# Reading a nanobody interface, edit by edit

The target, a META domain-containing protein from Rhodobacterales, possibly one domain of it: MPMRALIALLLISGCMRDETVSAYGAADVTWRLQELNGTAVSAPMTLEFLEGGALRGDAPCNQFNGLNTAPYPWFEVTQLILTERACPNLGAEVEFLSALQSMQQSEIAGATLILRHEDGREMVFSAGD

The starting binder, a nanobody numbered sequentially rather than by an antibody scheme: QVQLQESGGGLVQAGGSLRLSCAASGINSRILSMAWYRQTPGKQRERIAIIYDDGRIKYVDSVKGRFTISRDDAKNTMYLQMNSLIPEDTAVYYCNLYTLRNGLLQNFWGRGTQVTVSS

Modelled complex:
Amino acid sequence: MPMRALIALLLISGCMRDETVSAYGAADVTWRLQELNGTAVSAPMTLEFLEGGALRGDAPCNQFNGLNTAPYPWFEVTQLILTERACPNLGAEVEFLSALQSMQQSEIAGATLILRHEDGREMVFSAGD
Amino acid sequence: QVQLQESGGGLVQAGGSLRLSCAASGINSRILSMAWYRQTPGKQRERIAIIYDDGRIKYVDSVKGRFTISRDDAKNTMYLQMNSLIPEDTAVYYCNLYTLRNGLLQNFWGRGTQVTVSS
Repeated sequence: MPMRALIALLLISGCMRDETVSAYGAADVTWRLQELNGTAVSAPMTLEFLEGGALRGDAPCNQFNGLNTAPYPWFEVTQLILTERACPNLGAEVEFLSALQSMQQSEIAGATLILRHEDGREMVFSAGD
Repeated sequence: QVQLQESGGGLVQAGGSLRLSCAASGINSRILSMAWYRQTPGKQRERIAIIYDDGRIKYVDSVKGRFTISRDDAKNTMYLQMNSLIPEDTAVYYCNLYTLRNGLLQNFWGRGTQVTVSS
């Protein structure tokens, strides 16, 4: 078999690895927001990482889903989709979702997930109960 | 296509006032919030005031009591009344919309307007 055919087969087989935070300990966990920019949150808000870079969770009133394809430790939410239920706590919902959409880095440390912006803003999640 | 146009910036002496406007056109979505940001050279944009769709308002401490955000829903226009200006308020001011259309969340930004506060 010619050397060129072997090289081509090897290149094709390497293309399908998950390099997102889900491959580094975030998958199969319901992450519960504990702090937003240093302030403890008063409403339950959650985040889960799924296959293919998909993510989902609960905002205070609505459910959301989206996509993070950035390789760990980077983080970038795209295509953030929200259900359209009327929300008596719209401010908390907007702050959570807009913060999530702005975060650029992720860190997994055991039962803690931290999302960070380059200006020092953070979202701190714990593995949920 | 959504477009945001800020106006009302300029040069003002310390202690003076300015009123910024942000006119939105081409809106085809629900506006969840409208906000003012500012940016000084070499720093990241900071949000200084926000008004949510339900009418609630937040300010950062450095502008609280001096700045007032408001909106005119009929004109899709947001305002920032800036009183008791100090040289530290010198920045480019940007308006921002956070919107929801067919479930999709999106940010829109204006091009900014310069505010310069002289001593």

The site combines a helical stretch of the target, Leu90 to Gln101, with loop residues including Gln79 to Glu84. Binder CDR1 and CDR2 face the helix, while CDR3 touches both helix and loop. Every structure and binding outcome here comes from computation, not experiment.

Each mutant is compared with the template, the best design so far. Edited residues are always the binder's, and the residues they touch are the target's.

## CDR2 and the base of CDR3

What does p.Ile50Phe + p.Tyr52Phe do? In CDR2, Ile50 has no steady contact, and Tyr52 rests on target Val94 and Glu95.

Prediction: a large loss, with no reliable pose. The missing hydroxyl or the added bulk at 50 could be responsible.

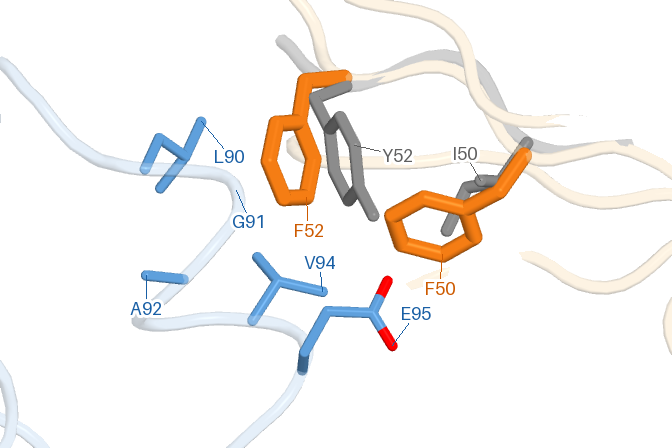
p.Tyr52Phe + p.Ile50Phe overlaid on the template pose near target Val94 and Glu95, with old side chains gray, new ones orange and target residues blue. In every panel, a dashed line is a polar contact in that particular model; some don't hold up in repeat predictions, and the text doesn't count them.

How does p.Tyr52Ile + p.Leu105Asn fare? Besides Tyr52, this replaces CDR3's Leu105, which packs against target Leu80, Leu82 and Leu97 while its backbone hydrogen-bonds to Leu80 and Gln101.

Prediction: strongly deleterious, and the pose is uncertain. A polar amide probably suits three leucines poorly, though losing the ring at 52 may also count.

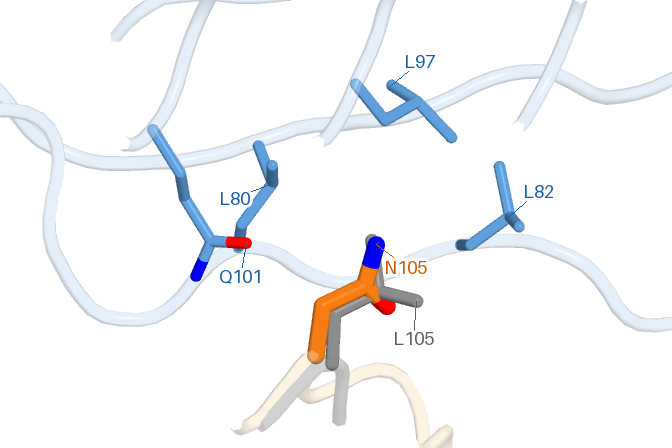
p.Leu105Asn overlaid on the template pose, with target Leu80, Leu82 and Leu97.

What about p.Asp54Asn + p.Asn102Arg + p.Leu105Phe? Alongside Leu105, it changes CDR2's Asp54, which grazes target Gly91, and CDR3's Asn102, which grazes Glu84.

Prediction: a large loss. Without a dependable pose, contacts cannot identify the cause.

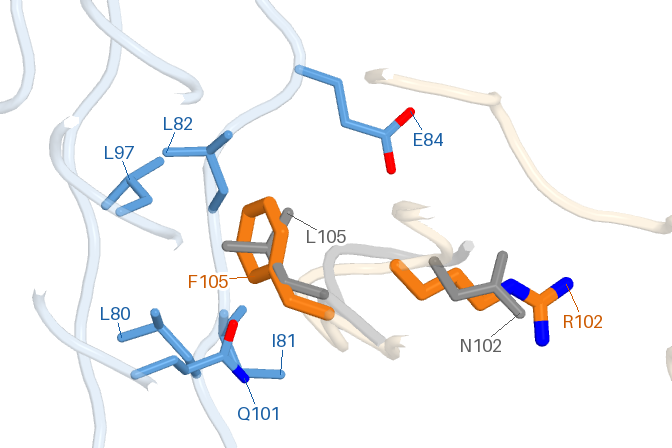
p.Leu105Phe + p.Asn102Arg overlaid on the template pose, with target Leu80, Glu84 and Leu97.

And p.Ser33Ala + p.Leu105Phe? CDR1's Ser33 only brushes target Val94, while Leu105 sits among the three leucines.

Prediction: a gain, and this mutant becomes the template. Ala33 still brushes Val94. Phe105 keeps both backbone bonds and packs on target Leu80, Leu97, Ser98 and Gln101. Binder Leu100 now covers Leu82, and binder Tyr98 lets go of Gln101. The ring plausibly fills the space between loop and helix better, though Ala33 may contribute.

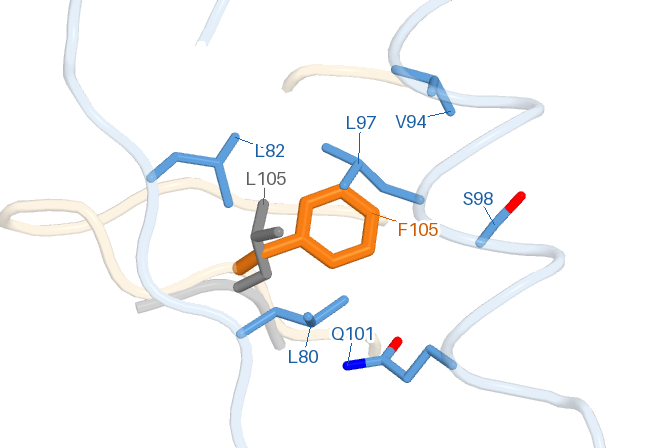
p.Leu105Phe with target Leu80, Leu97, Ser98 and Gln101.

Does p.Tyr98Leu + p.Leu104Ile help? In CDR3, Tyr98 lies against target Val94 and Ser98, and Leu104 against Ile81.

Prediction: deleterious. Both replacements make only glancing contact, and binder Phe105 loses its bond to target Gln101. Looser packing probably outweighs new bonds to target Glu84 and Glu118.

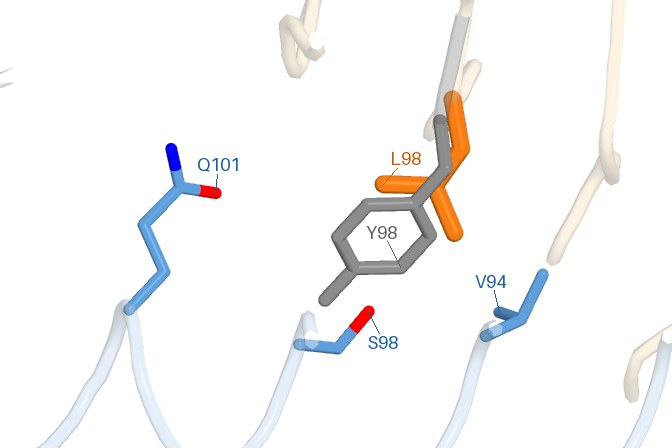
p.Tyr98Leu with target Val94, Ser98 and Gln101.

What follows from p.Ala33Thr + p.Phe105Ile? Ala33 skims target Val94, and Phe105 spans Leu80 and the helix.

Prediction: a large loss, with no trustworthy pose. Both newcomers branch close to the backbone and may fit poorly, so being hydrophobic may not suffice at 105.

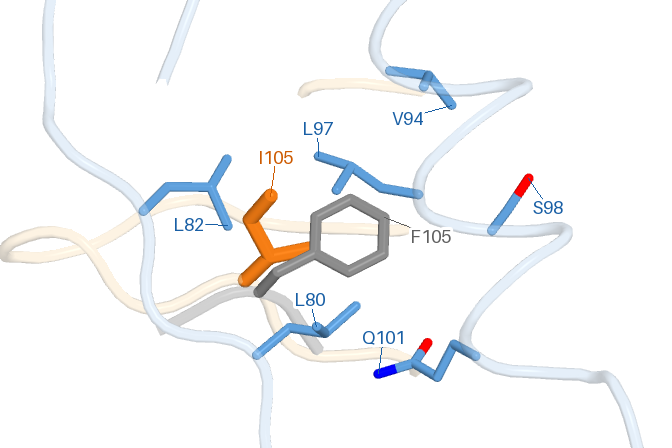
p.Phe105Ile overlaid on the template pose, with target Leu80, Leu97 and Gln101.

## The helix face and the loop edge

How does p.Leu32Ala + p.Asp54Glu + p.Tyr98Phe compare? CDR1's Leu32 packs on target Val94, Asp54 grazes Leu90, and Tyr98 meets Val94 and Ser98.

Prediction: strongly deleterious. Ala32 still reaches Val94, Glu54 grazes Gly91, and Phe98 keeps only Ser98. Thinner cover over Val94 may be the cost, despite a new salt bridge from binder Lys58 to target Glu95.

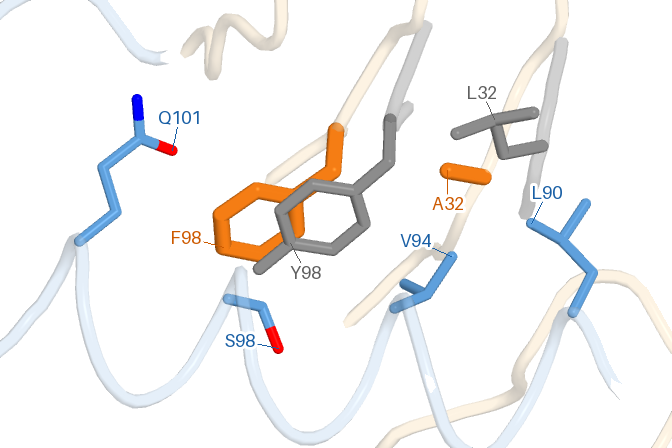
p.Tyr98Phe + p.Leu32Ala with target Val94 and Ser98.

What does p.Lys58Tyr + p.Gly103Ser bring? CDR2's Lys58 lightly touches target Glu95, and CDR3's Gly103 bonds through its backbone to Leu82 and Glu84.

Prediction: a large loss. Ser103 keeps those bonds and adds another to Leu82, but Tyr58 has no steady partner. Target Glu95 loses a salt bridge with binder Arg47 and a hydrogen bond with binder Tyr52, and binder Leu32 leaves Val94. That weakened hold on the helix may explain the result.

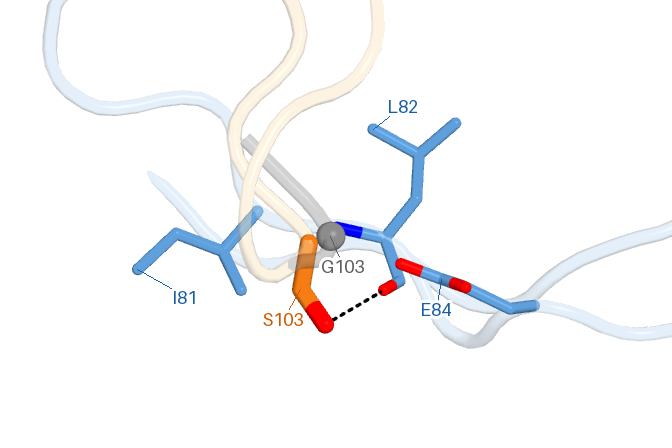
p.Gly103Ser with target Ile81, Leu82 and Glu84.

Where does p.Tyr98His + p.Gly103Arg land? Tyr98 covers target Val94 and Ser98, while Gly103 pairs with the loop.

Prediction: neutral, so the template stays. His98 retains Ser98. Arg103 lies along Ile81, Leu82 and Glu84, keeping the backbone pairing with Leu82. A side chain can evidently fit here, though the two edits may offset each other.

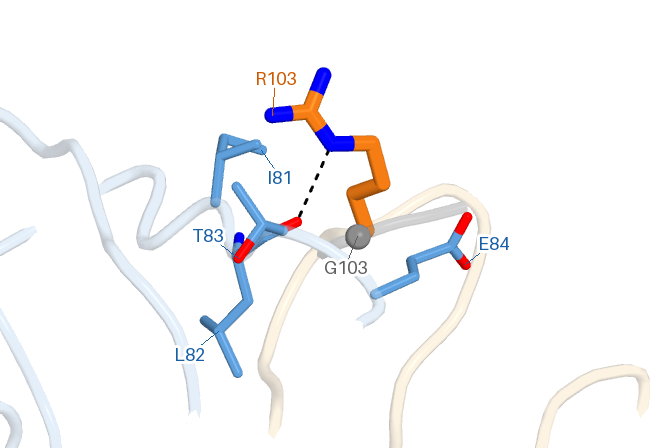
p.Gly103Arg with target Ile81, Leu82 and Glu84.

What happens with p.Gly103Phe + p.Leu104Glu? Gly103 bonds to target Leu82 and Glu84, and Leu104 leans on Ile81.

Prediction: strongly deleterious, with no convincing pose. A charge beside nonpolar Ile81, or a rigid ring at 103, may disturb the pairing.

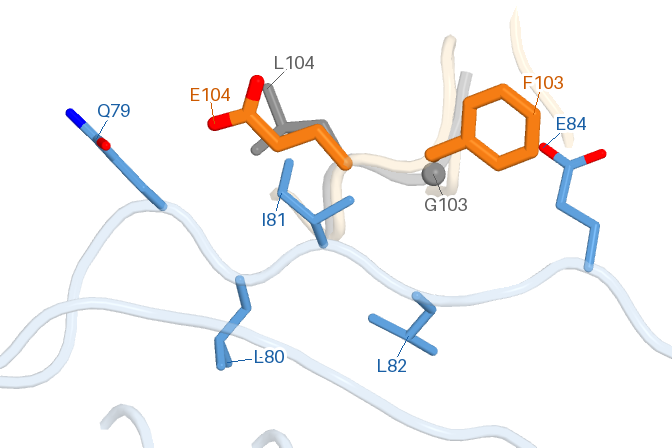
p.Gly103Phe + p.Leu104Glu with target Ile81, Leu82 and Glu84.

## Around the rim and across CDR3

How about p.Met34Arg + p.Tyr98His + p.Asn102Arg? CDR1's Met34 has no steady contact, Tyr98 meets target Val94 and Ser98, and Asn102 brushes Glu84.

Prediction: beneficial, and all three edits enter the template. Arg34 makes no lasting contact, His98 packs on Ser98, and Arg102 only brushes Glu84. Binder Asn107 gains a hydrogen bond to target Gln101. Added positive charge may suit this acidic target, but no edit is isolated.

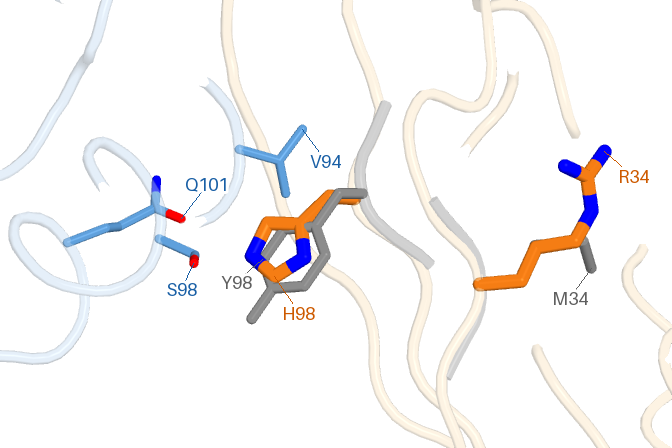
p.Tyr98His + p.Met34Arg with target Val94, Ser98 and Gln101.

What comes of p.Leu32Phe + p.Asp53Asn + p.Arg102Pro? Leu32 rests on target Val94, CDR2's Asp53 skims Leu90, and Arg102 skims Glu84.

Prediction: a large loss, leaving the pose unresolved. Proline could distort CDR3 just before its paired stretch, or phenylalanine could crowd Val94.

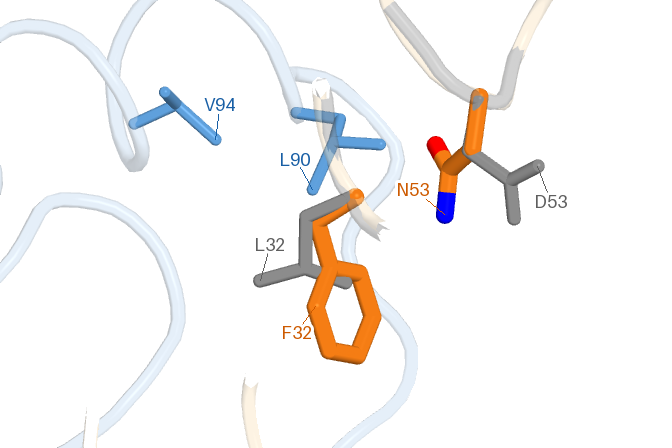
p.Leu32Phe + p.Asp53Asn overlaid on the template pose, with target Leu90 and Val94.

What is the effect of p.Leu104Gln + p.Phe105Met? Leu104 now grazes target Gln79 to Ile81, while Phe105 packs on Leu80, Leu82, Leu97, Ser98 and Gln101.

Prediction: strongly deleterious, without a reliable pose. Flexible methionine may fill the space less well than a ring, and glutamine makes 104 polar.

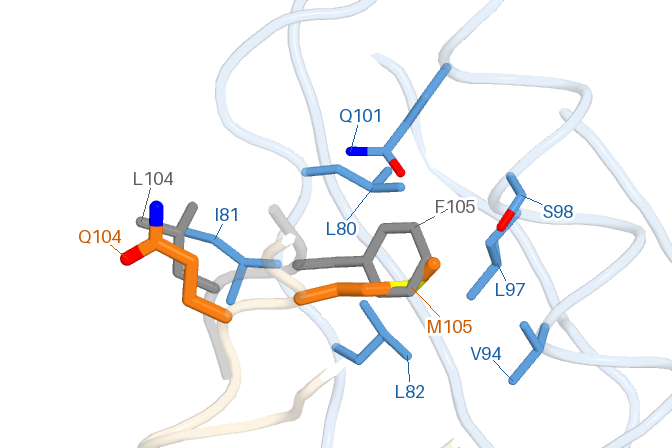
p.Phe105Met + p.Leu104Gln with target Leu80, Ile81 and Leu97.

And p.Asp54Lys + p.Leu100Gly + p.Phe105Tyr? Asp54 now packs on target Leu90, CDR3's Leu100 on Leu82, and Phe105 between loop and helix.

Prediction: a large loss, and no pose is dependable. Reversing a charge, deleting a packing side chain and placing a hydroxyl among leucines could each be costly.

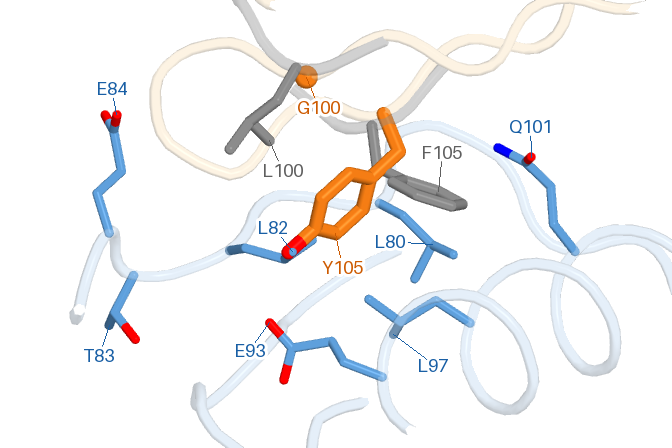
p.Phe105Tyr + p.Leu100Gly overlaid on the template pose, with target Leu80, Leu82 and Leu97.

What does p.Arg56Asp + p.Asn107Glu do? CDR2's Arg56 brushes target Pro88 and Asn89, and CDR3's Asn107 hydrogen-bonds to Gln101.

Prediction: a gain, making this mutant the template. Asp56 has no steady contact, and Glu107 merely grazes Gln101. The contacts do not explain the improvement.

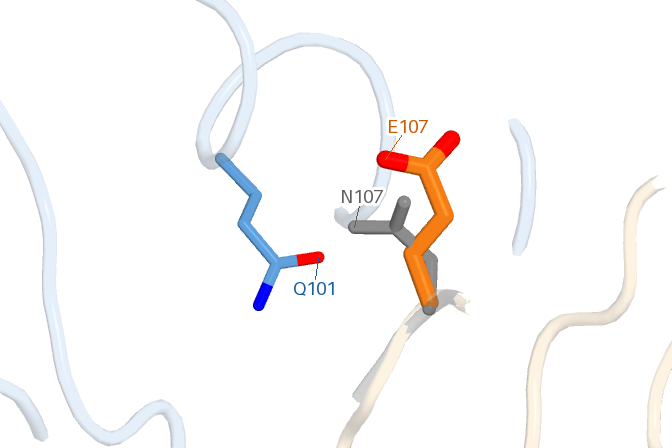
p.Asn107Glu with target Gln101.

How does p.Asp53Tyr + p.Gly103Phe perform? Asp53 lightly touches target Leu90, and Gly103 bonds to Leu82 and Glu84.

Prediction: strongly deleterious. Tyr53 packs on Leu90, which binder Asp54 no longer does. Phe103 covers Ile81, Leu82 and Glu84 but lacks the backbone bond to Glu84. Neutral-scoring company makes that bond an incomplete explanation, since the Arg103 mutant lacked it too; the rigid rings may simply fit poorly.

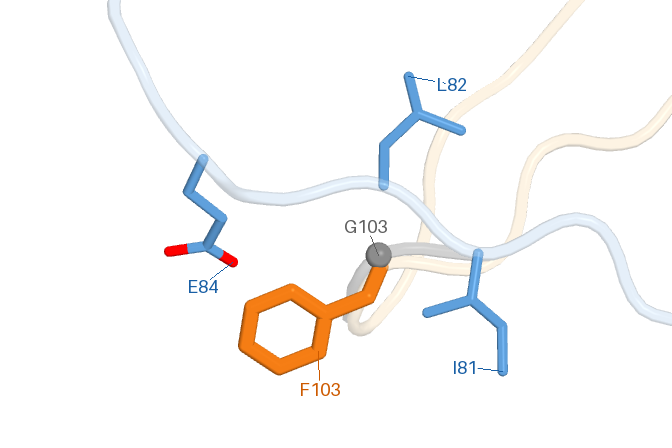
p.Gly103Phe with target Ile81, Leu82 and Glu84.

What about p.Arg30Tyr + p.Tyr52Leu? CDR1's Arg30 skims target Leu90, while Tyr52 packs on Gly91 and Val94 and hydrogen-bonds to Glu95.

Prediction: a loss. Tyr30 finds no steady partner, and Leu52 touches Leu90 and Val94 but cannot bond to Glu95. Binder Leu32 also leaves Val94, and binder Leu100 leaves Glu84. Tyrosine's ring and hydroxyl together probably matter at 52, as every replacement lacks one or both.

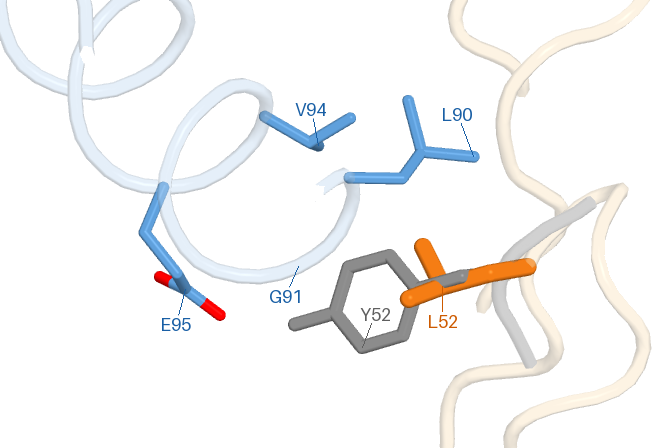
p.Tyr52Leu with target Leu90, Val94 and Glu95.

## The whole interface

The best design carries p.Ser33Ala + p.Met34Arg + p.Arg56Asp + p.Tyr98His + p.Asn102Arg + p.Leu105Phe + p.Asn107Glu. It shows a large predicted gain over the start, with a confidently modelled interface.

Its sequence: QVQLQESGGGLVQAGGSLRLSCAASGINSRILARAWYRQTPGKQRERIAIIYDDGDIKYVDSVKGRFTISRDDAKNTMYLQMNSLIPEDTAVYYCNLHTLRRGLFQEFWGRGTQVTVSS

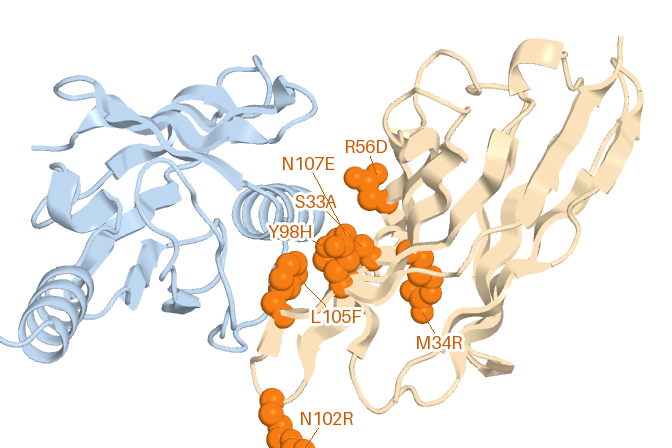
The final complex, with the target pale blue, the binder pale orange and side chains changed from the start as orange spheres.

Because edits always came in groups, each preference is an inference. The predictions favor phenylalanine at binder 105, lodged among target Leu80, Leu82 and Leu97, with binder 103 and 105 pairing backbone to backbone with the target loop. They favor leucines at binder 100 and 104 along that loop, and glycine at 103, where arginine appears tolerable.

Against the helix, they favor binder Leu32 on target Val94, Asp54 on Leu90, His98 on Ser98, and Tyr52 and Arg47 holding Glu95. They argue against polar or beta-branched residues at 105, polar residues at 104, phenylalanine at 103, and giving up Tyr52 or Asp54. Extra contacts alone do not guarantee a predicted gain.